# Editing a minibinder against ribosomal protein bS6

The target is small ribosomal subunit protein bS6 from a Chloroflexota bacterium: MRDYELVFIAKPSLSDEEVEALTQRVSQLIANNGGEVAEVKPWGRKRLAYAIGDAREGHYVEVRFKMSPAATAELERGLKLTEDIIRYLFTKVGE

The starting design is an 88-residue minibinder: MSVFRAFYEYLKAIRRGDPEEIREAARRFRRLVERLLRRGERLAGILASESSDRPADKEELMRAAEEAERTGDPTVLVDALMEIMARR

The site lies mainly on the target's strands, where Val7, Ile9, Trp43, Leu89 and Phe90 offer hydrophobic surface among charged residues such as Glu5, Glu62 and Arg87. A target loop carrying Ala49 and Tyr50 borders it. The binder approaches with helices 1 and 4 and nearby loops.

All structures and binding changes here are computer predictions, not laboratory measurements. Each variant is built from the incumbent, the best design so far, and compared with it. Edited residues always belong to the binder.

## 1. Tyr8 to Asn and Met82 to Phe

Tyr8 rests on target Val93, while Met82 nestles among target Val7, Ile9, Arg87, Tyr88 and Leu89. How do these edits change affinity?

Result: They probably lower it sharply, and both are dropped. No reliable bound structure emerges. A rigid ring may not fit where flexible methionine does, but the loss of Tyr8 could also be responsible.

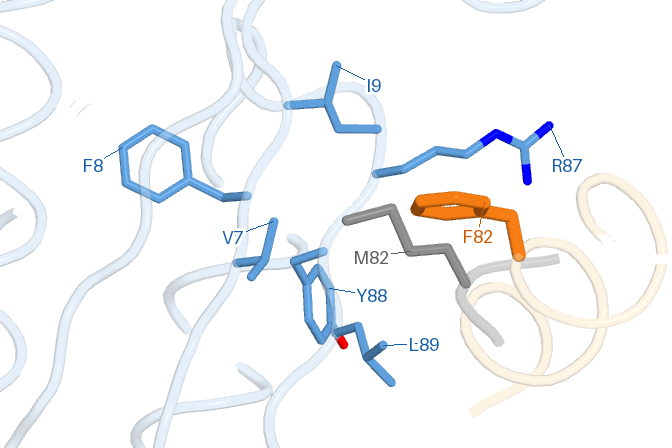
Met82 to Phe near target Val7, Ile9 and Leu89, with the old side chain gray, the new one orange and target residues blue. Only one of the repeated predictions is pictured each time, with dashes for its possible hydrogen bonds; the discussion ignores those that don't recur across predictions.

## 2. Arg15 to Ser

Arg15, in helix 1, forms salt bridges with target Glu5 and Glu62, close to the like-charged target Arg64. How would you rate this edit?

Result: Very harmful, most likely, so Arg15 stays. The variant has no dependable placement on the target. This particular design may rely on those salt bridges, which serine cannot make.

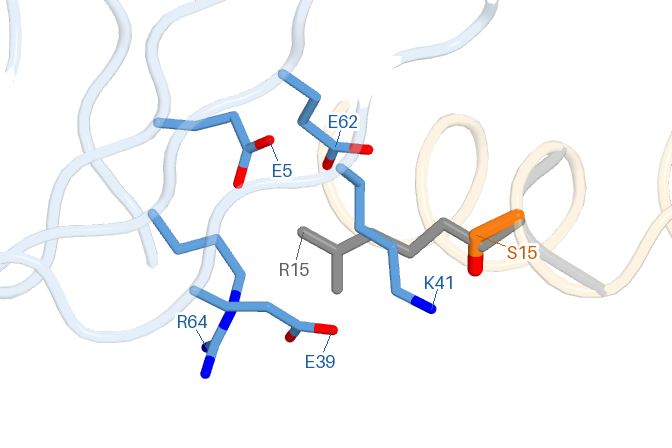
Arg15 to Ser, overlaid on the incumbent's pose, near target Glu5, Glu62 and Arg64.

## 3. Leu11 to Phe

Leu11, in helix 1, lies against target Glu5 and Trp43. Is there any binding benefit from phenylalanine?

Result: None. It is a large predicted liability and is discarded. The binding arrangement becomes uncertain, perhaps because the ring needs more room than this spot allows.

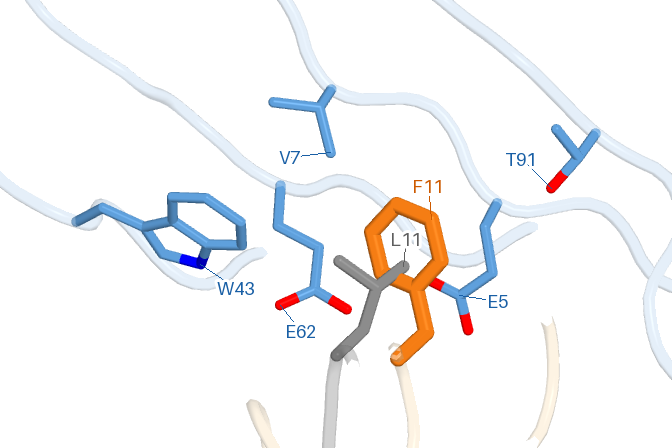
Leu11 to Phe near target Glu5, Val7 and Trp43.

## 4. Glu83 to Arg and Met85 to Lys

In helix 4, Glu83 forms a salt bridge with target Arg87, and Met85 grazes target Leu89. Does the variant hold on as well as before?

Result: No, it is predicted to hold less well and is set aside. Arg83 leans on target Tyr50 and Lys85 on target Leu89, while binder Ala86 leaves target Arg87. Reversing the charge removes the salt bridge, a plausible but unisolated cause.

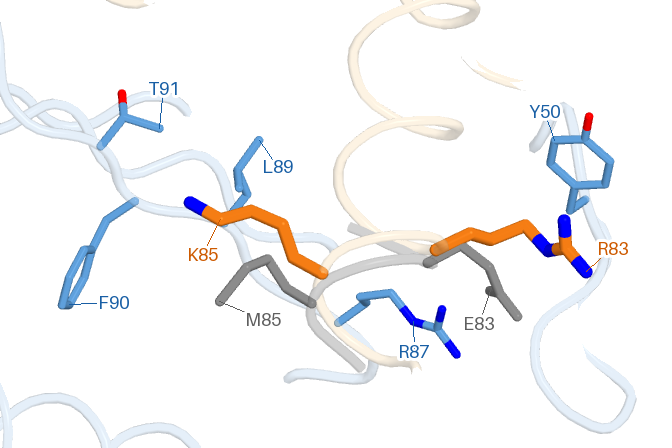
Glu83 to Arg and Met85 to Lys near target Tyr50, Arg87 and Leu89.

## 5. Phe4 to Asn

Phe4, early in helix 1, touches the target's terminal Gly94 and Glu95. How does this edit change affinity?

Result: It probably raises it, and this variant becomes the incumbent. Asn4 keeps the Gly94 contact, and binder Arg15 gains one with target Lys41. A small polar residue may suit this polar tail better than a hydrophobic ring.

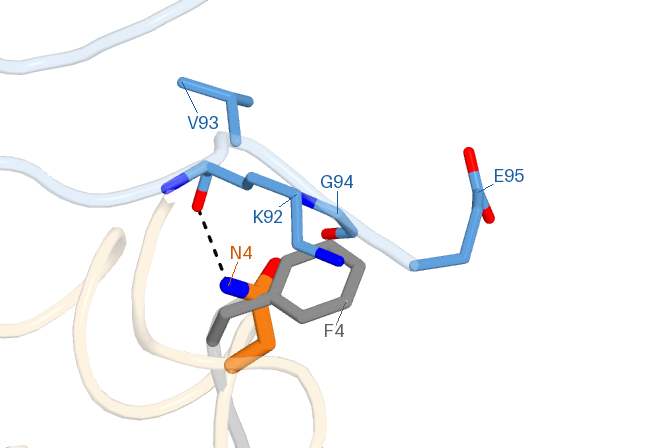
Phe4 to Asn near target Lys92, Gly94 and Glu95.

## 6. Ser49 to Tyr

Ser49, in a binder loop, hydrogen-bonds to target Glu76. How would you rate tyrosine here?

Result: Neutral, most likely, so the incumbent stands. Tyr49 lies against target Glu76 and Phe90, but the hydrogen bond goes, as does binder Ala48's contact with target Thr91. Gains and losses may cancel.

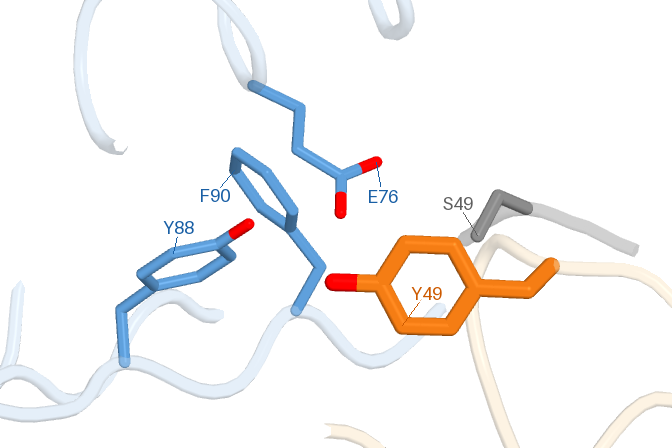
Ser49 to Tyr near target Glu76 and Phe90.

## 7. Phe7 to Leu and Met82 to Asn

Phe7 covers target Leu89, and Met82 occupies the patch around target Val7, Ile9 and Leu89. Is there any binding benefit from this pair?

Result: None. The predicted loss is large, and neither edit is kept. No trustworthy complex appears. Polar asparagine seems poorly suited to this greasy patch, though the smaller Leu7 may contribute.

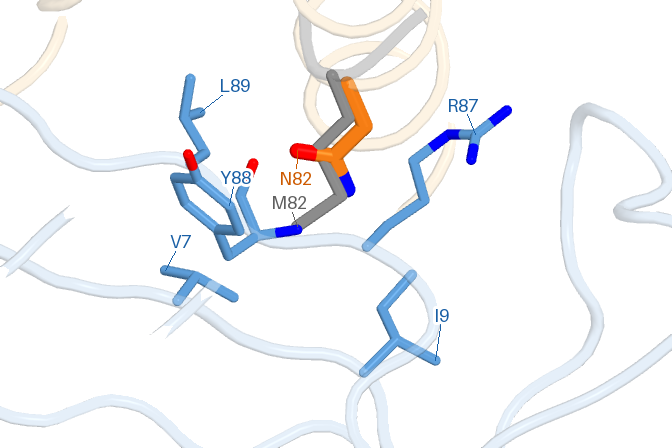
Met82 to Asn, overlaid on the incumbent's pose, near target Val7, Ile9 and Leu89.

## 8. Ile46 to Tyr and Glu60 to Asp

Loop residue Ile46 touches target Thr91 and makes a backbone hydrogen bond with target Lys92. Glu60, in helix 3, hydrogen-bonds to target Tyr50. Does the variant hold on as well?

Result: No, its predicted grip is weaker, and it is dropped. Tyr46 still touches Thr91, but both hydrogen bonds disappear, along with binder Ala48's backbone bond to target Phe90. Tyrosine may displace the loop, and aspartate may be too short to reach.

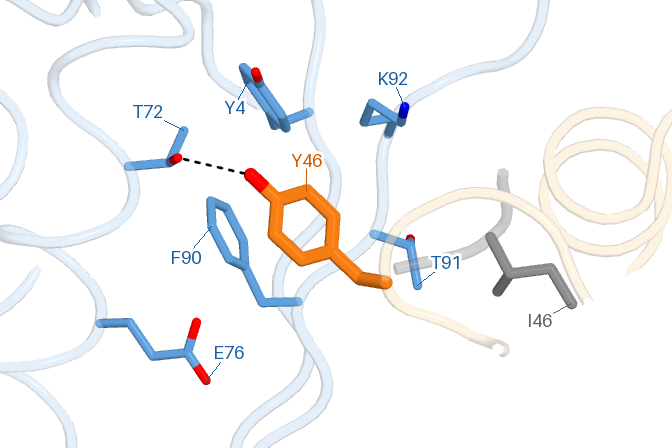
Ile46 to Tyr, with the old binder overlaid on the new pose, near target Phe90, Thr91 and Lys92.

## 9. Arg15 to Ser and Ser49 to Tyr

Arg15 now forms salt bridges with target Glu5, Glu39 and Glu62, close to target Lys41 and Arg64. Ser49 hydrogen-bonds to target Glu76. How does the pair change affinity?

Result: It probably raises it, and both edits join Asn4 in the incumbent. Ser15 hydrogen-bonds to Lys41. Tyr49 bonds to Glu76 and touches target Phe90, while binder Leu11 gains target Val7.

Alone, Ser15 looks very harmful in the starting design and Tyr49 looks neutral alongside Asn4. Context evidently matters, although the contacts do not fully explain why.

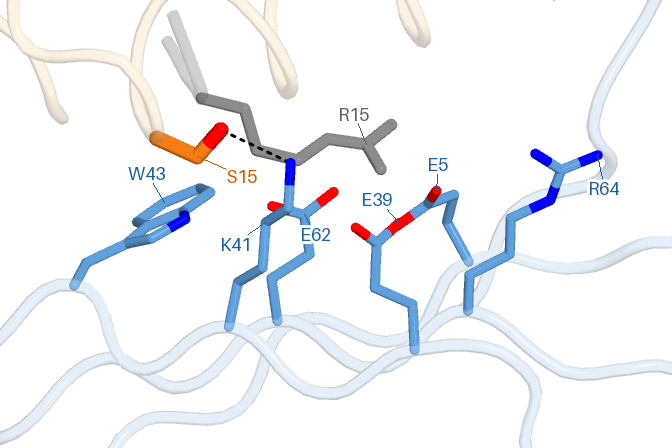
Arg15 to Ser near target Glu5, Glu39, Lys41 and Glu62.

## 10. Phe7 to Trp

Phe7 sits against target Leu89 and Thr91. How would you rate the larger ring?

Result: Neutral, most likely, so Phe7 remains. Trp7 touches the same residues, suggesting that there is room for it but little to gain.

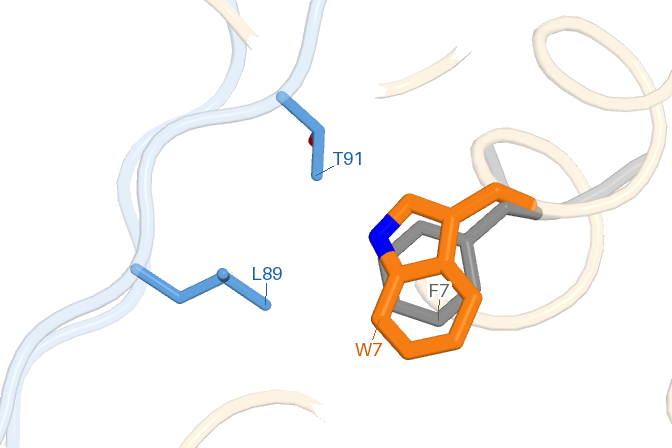
Phe7 to Trp near target Leu89 and Thr91.

## 11. Leu11 to Trp

Leu11 now meets target Glu5, Val7 and Trp43. Is there any binding benefit from tryptophan?

Result: None. Predicted binding falls steeply, and Leu11 stays. As with phenylalanine, no convincing bound arrangement is found, which suggests a space too tight for aromatic rings.

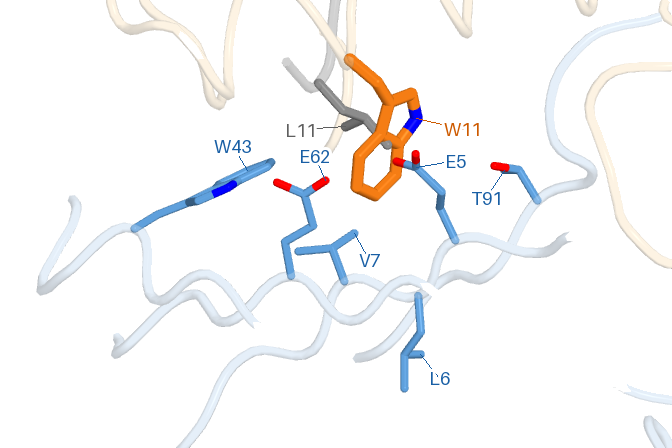
Leu11 to Trp near target Glu5, Val7 and Trp43.

## 12. Ser2 to Asp and Asp79 to Glu

Ser2 brushes target Gly94 and Glu95. Asp79, in helix 4, hydrogen-bonds to target Tyr60 and the backbone of target Ala49. Does the variant hold on as well?

Result: No, it is predicted to hold far less well and is discarded. Glu79 keeps those bonds and adds one to target Tyr50's backbone, while Asp2 bonds to Glu95's backbone. Elsewhere, binder Asn4 and Ala48 lose hydrogen bonds to the backbones of target Lys92 and Phe90. The longer side chain may shift the binder, or Asp2 may be uncomfortable beside an acidic tail.

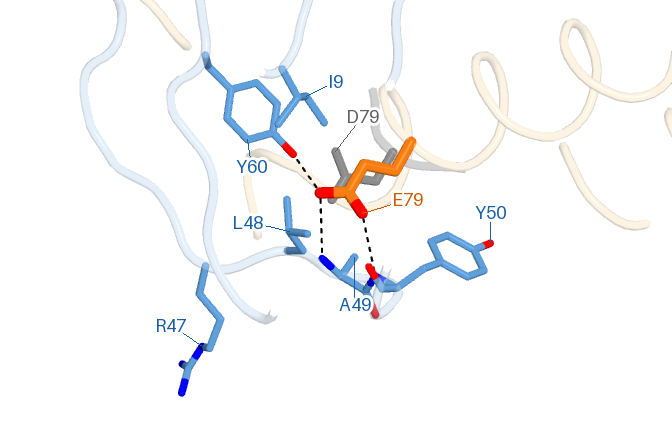
Asp79 to Glu near target Ala49, Tyr50 and Tyr60.

## 13. Tyr8 to Arg and Lys12 to Asn

Tyr8 touches target Glu5 and Val93 and hydrogen-bonds to target Arg64. Lys12 forms salt bridges with target Glu5, Glu39 and Glu62. How does the pair change affinity?

Result: It probably lowers it, so the incumbent stands. Arg8 pairs with Glu5 but lies near positive Arg64, to which Asn12 hydrogen-bonds. Binder Ala48 again loses its backbone bond. Repulsion and the loss of Lys12's salt bridges could both contribute.

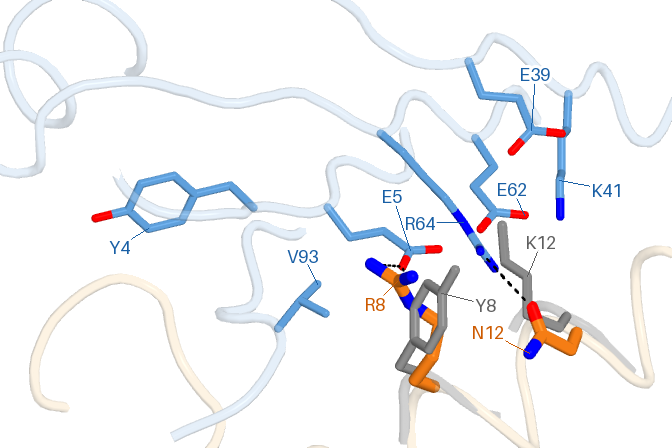
Tyr8 to Arg and Lys12 to Asn near target Glu5, Glu62 and Arg64.

## 14. Ile14 to Val and Ala80 to Val

Ile14, in helix 1, touches target Trp43, and Ala80, in helix 4, touches target Tyr50. How would you rate these edits?

Result: Beneficial, most likely, and both enter the incumbent. Each valine keeps its predecessor's aromatic partner. A subtly better fit is possible, but the contacts neither explain the gain nor show which edit supplies it.

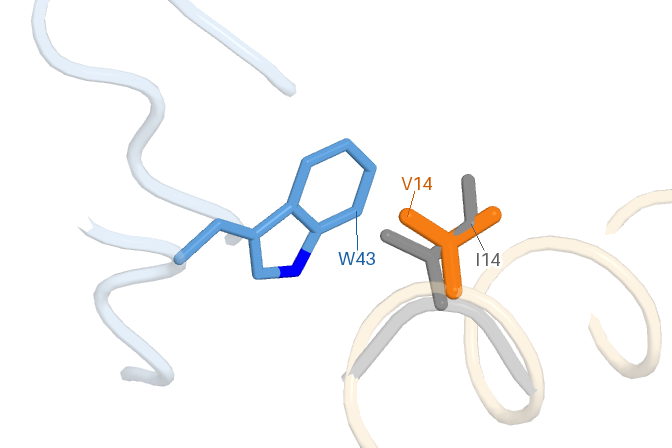
Ile14 to Val beside target Trp43.

## 15. Ser15 to Trp and Leu47 to Trp

Ser15 only skims target Lys41, Trp43 and Glu62, and loop residue Leu47 skims target Leu89, Phe90 and Lys92. Is there any binding benefit from these edits?

Result: None. They are a large predicted liability and are dropped. Trp15 spreads over target Glu39, Val40, Lys41 and Glu62, while Trp47 makes little contact. Binder Leu11, Ala48 and Tyr49 lose target Val7, Thr91 and Phe90 respectively, so the bulk may pry other contacts apart.

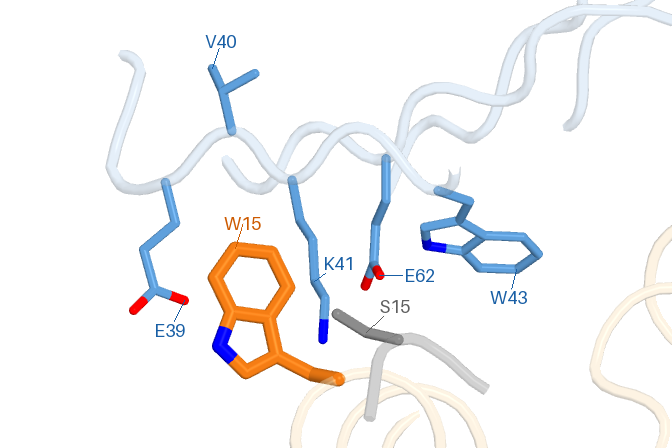
Ser15 to Trp near target Glu39, Val40, Lys41 and Glu62.

## 16. Lys12 to Trp

In the current incumbent's model, Lys12 makes only slight contact with target Lys41. Does the variant hold on as well?

Result: No, predicted binding is far weaker, and Lys12 stays. The variant cannot be placed with confidence. A large neutral ring may suit the charged surroundings poorly, even where lysine makes little direct contact.

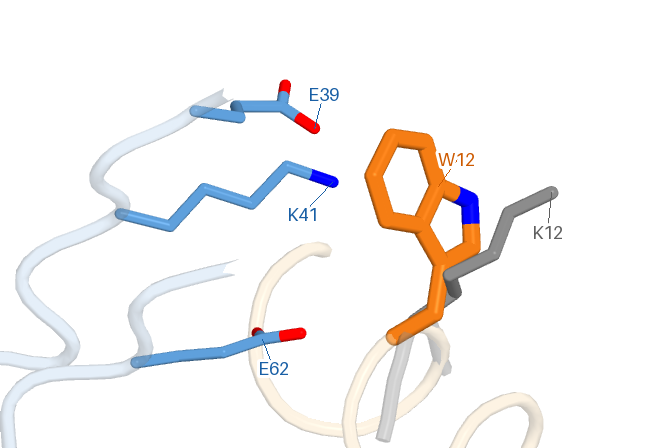
Lys12 to Trp, overlaid on the incumbent's pose, near target Glu39, Lys41 and Glu62.

## 17. Phe7 to Tyr and Ala48 to Lys

Phe7 contacts target Leu89 and Thr91. Ala48 tucks against target Tyr4, Phe90 and Thr91, with a backbone hydrogen bond to Phe90. How does the pair change affinity?

Result: It probably lowers it greatly, and neither edit is kept. Tyr7 loses Leu89, and Lys48 retains only its packing against Phe90. Lysine may be too long for alanine's niche, and tyrosine's hydroxyl may also be unwelcome.

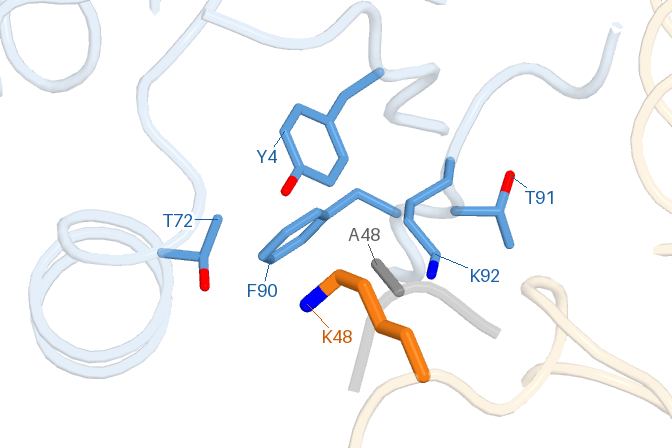
Ala48 to Lys near target Tyr4, Phe90 and Thr91.

## What this target wants from a binder

The best design is variant 14, which carries Asn4, Val14, Ser15, Tyr49 and Val80 and is predicted to bind far better than the start: MSVNRAFYEYLKAVSRGDPEEIREAARRFRRLVERLLRRGERLAGILAYESSDRPADKEELMRAAEEAERTGDPTVLVDVLMEIMARR

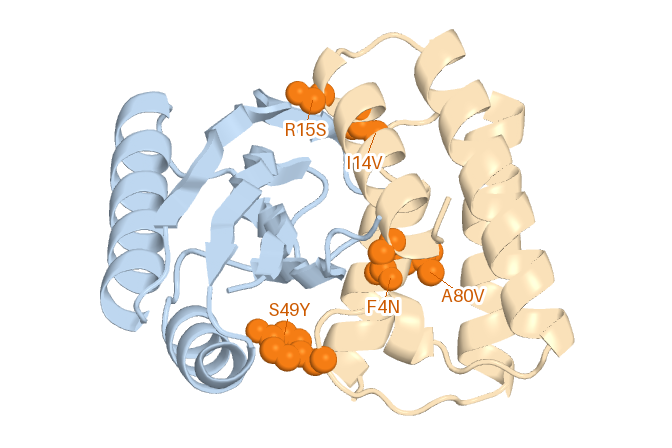
The final complex, with the target pale blue, the binder pale orange and side chains that differ from the start as orange spheres.

The predictions favor a closely fitted hydrophobic center. Binder Leu11 meets target Val7 and Trp43, Phe7 (or tryptophan) covers target Leu89, and Met82 fills the patch by target Val7 and Ile9. Valines at binder positions 14 and 80, tested together, suit target Trp43 and Tyr50.

Around that center, they favor keeping small Ala48 with its backbone bond to target Phe90, Asp79 bonded to target Ala49 and Tyr60, Glu83 opposite target Arg87, and Tyr8 beside target Arg64. Most of these, like Met82, are edited only in pairs, so their individual importance is inferred. Polar Asn4 is preferred to phenylalanine near the target's tail, and Ser15 is favored only in company with Asn4 and Tyr49.

The predictions argue against aromatic rings at binder position 11 and tryptophan at 12. More tentatively, they discourage positive charge facing the target's arginines and added bulk that gains local contacts while disturbing the loop against target Phe90.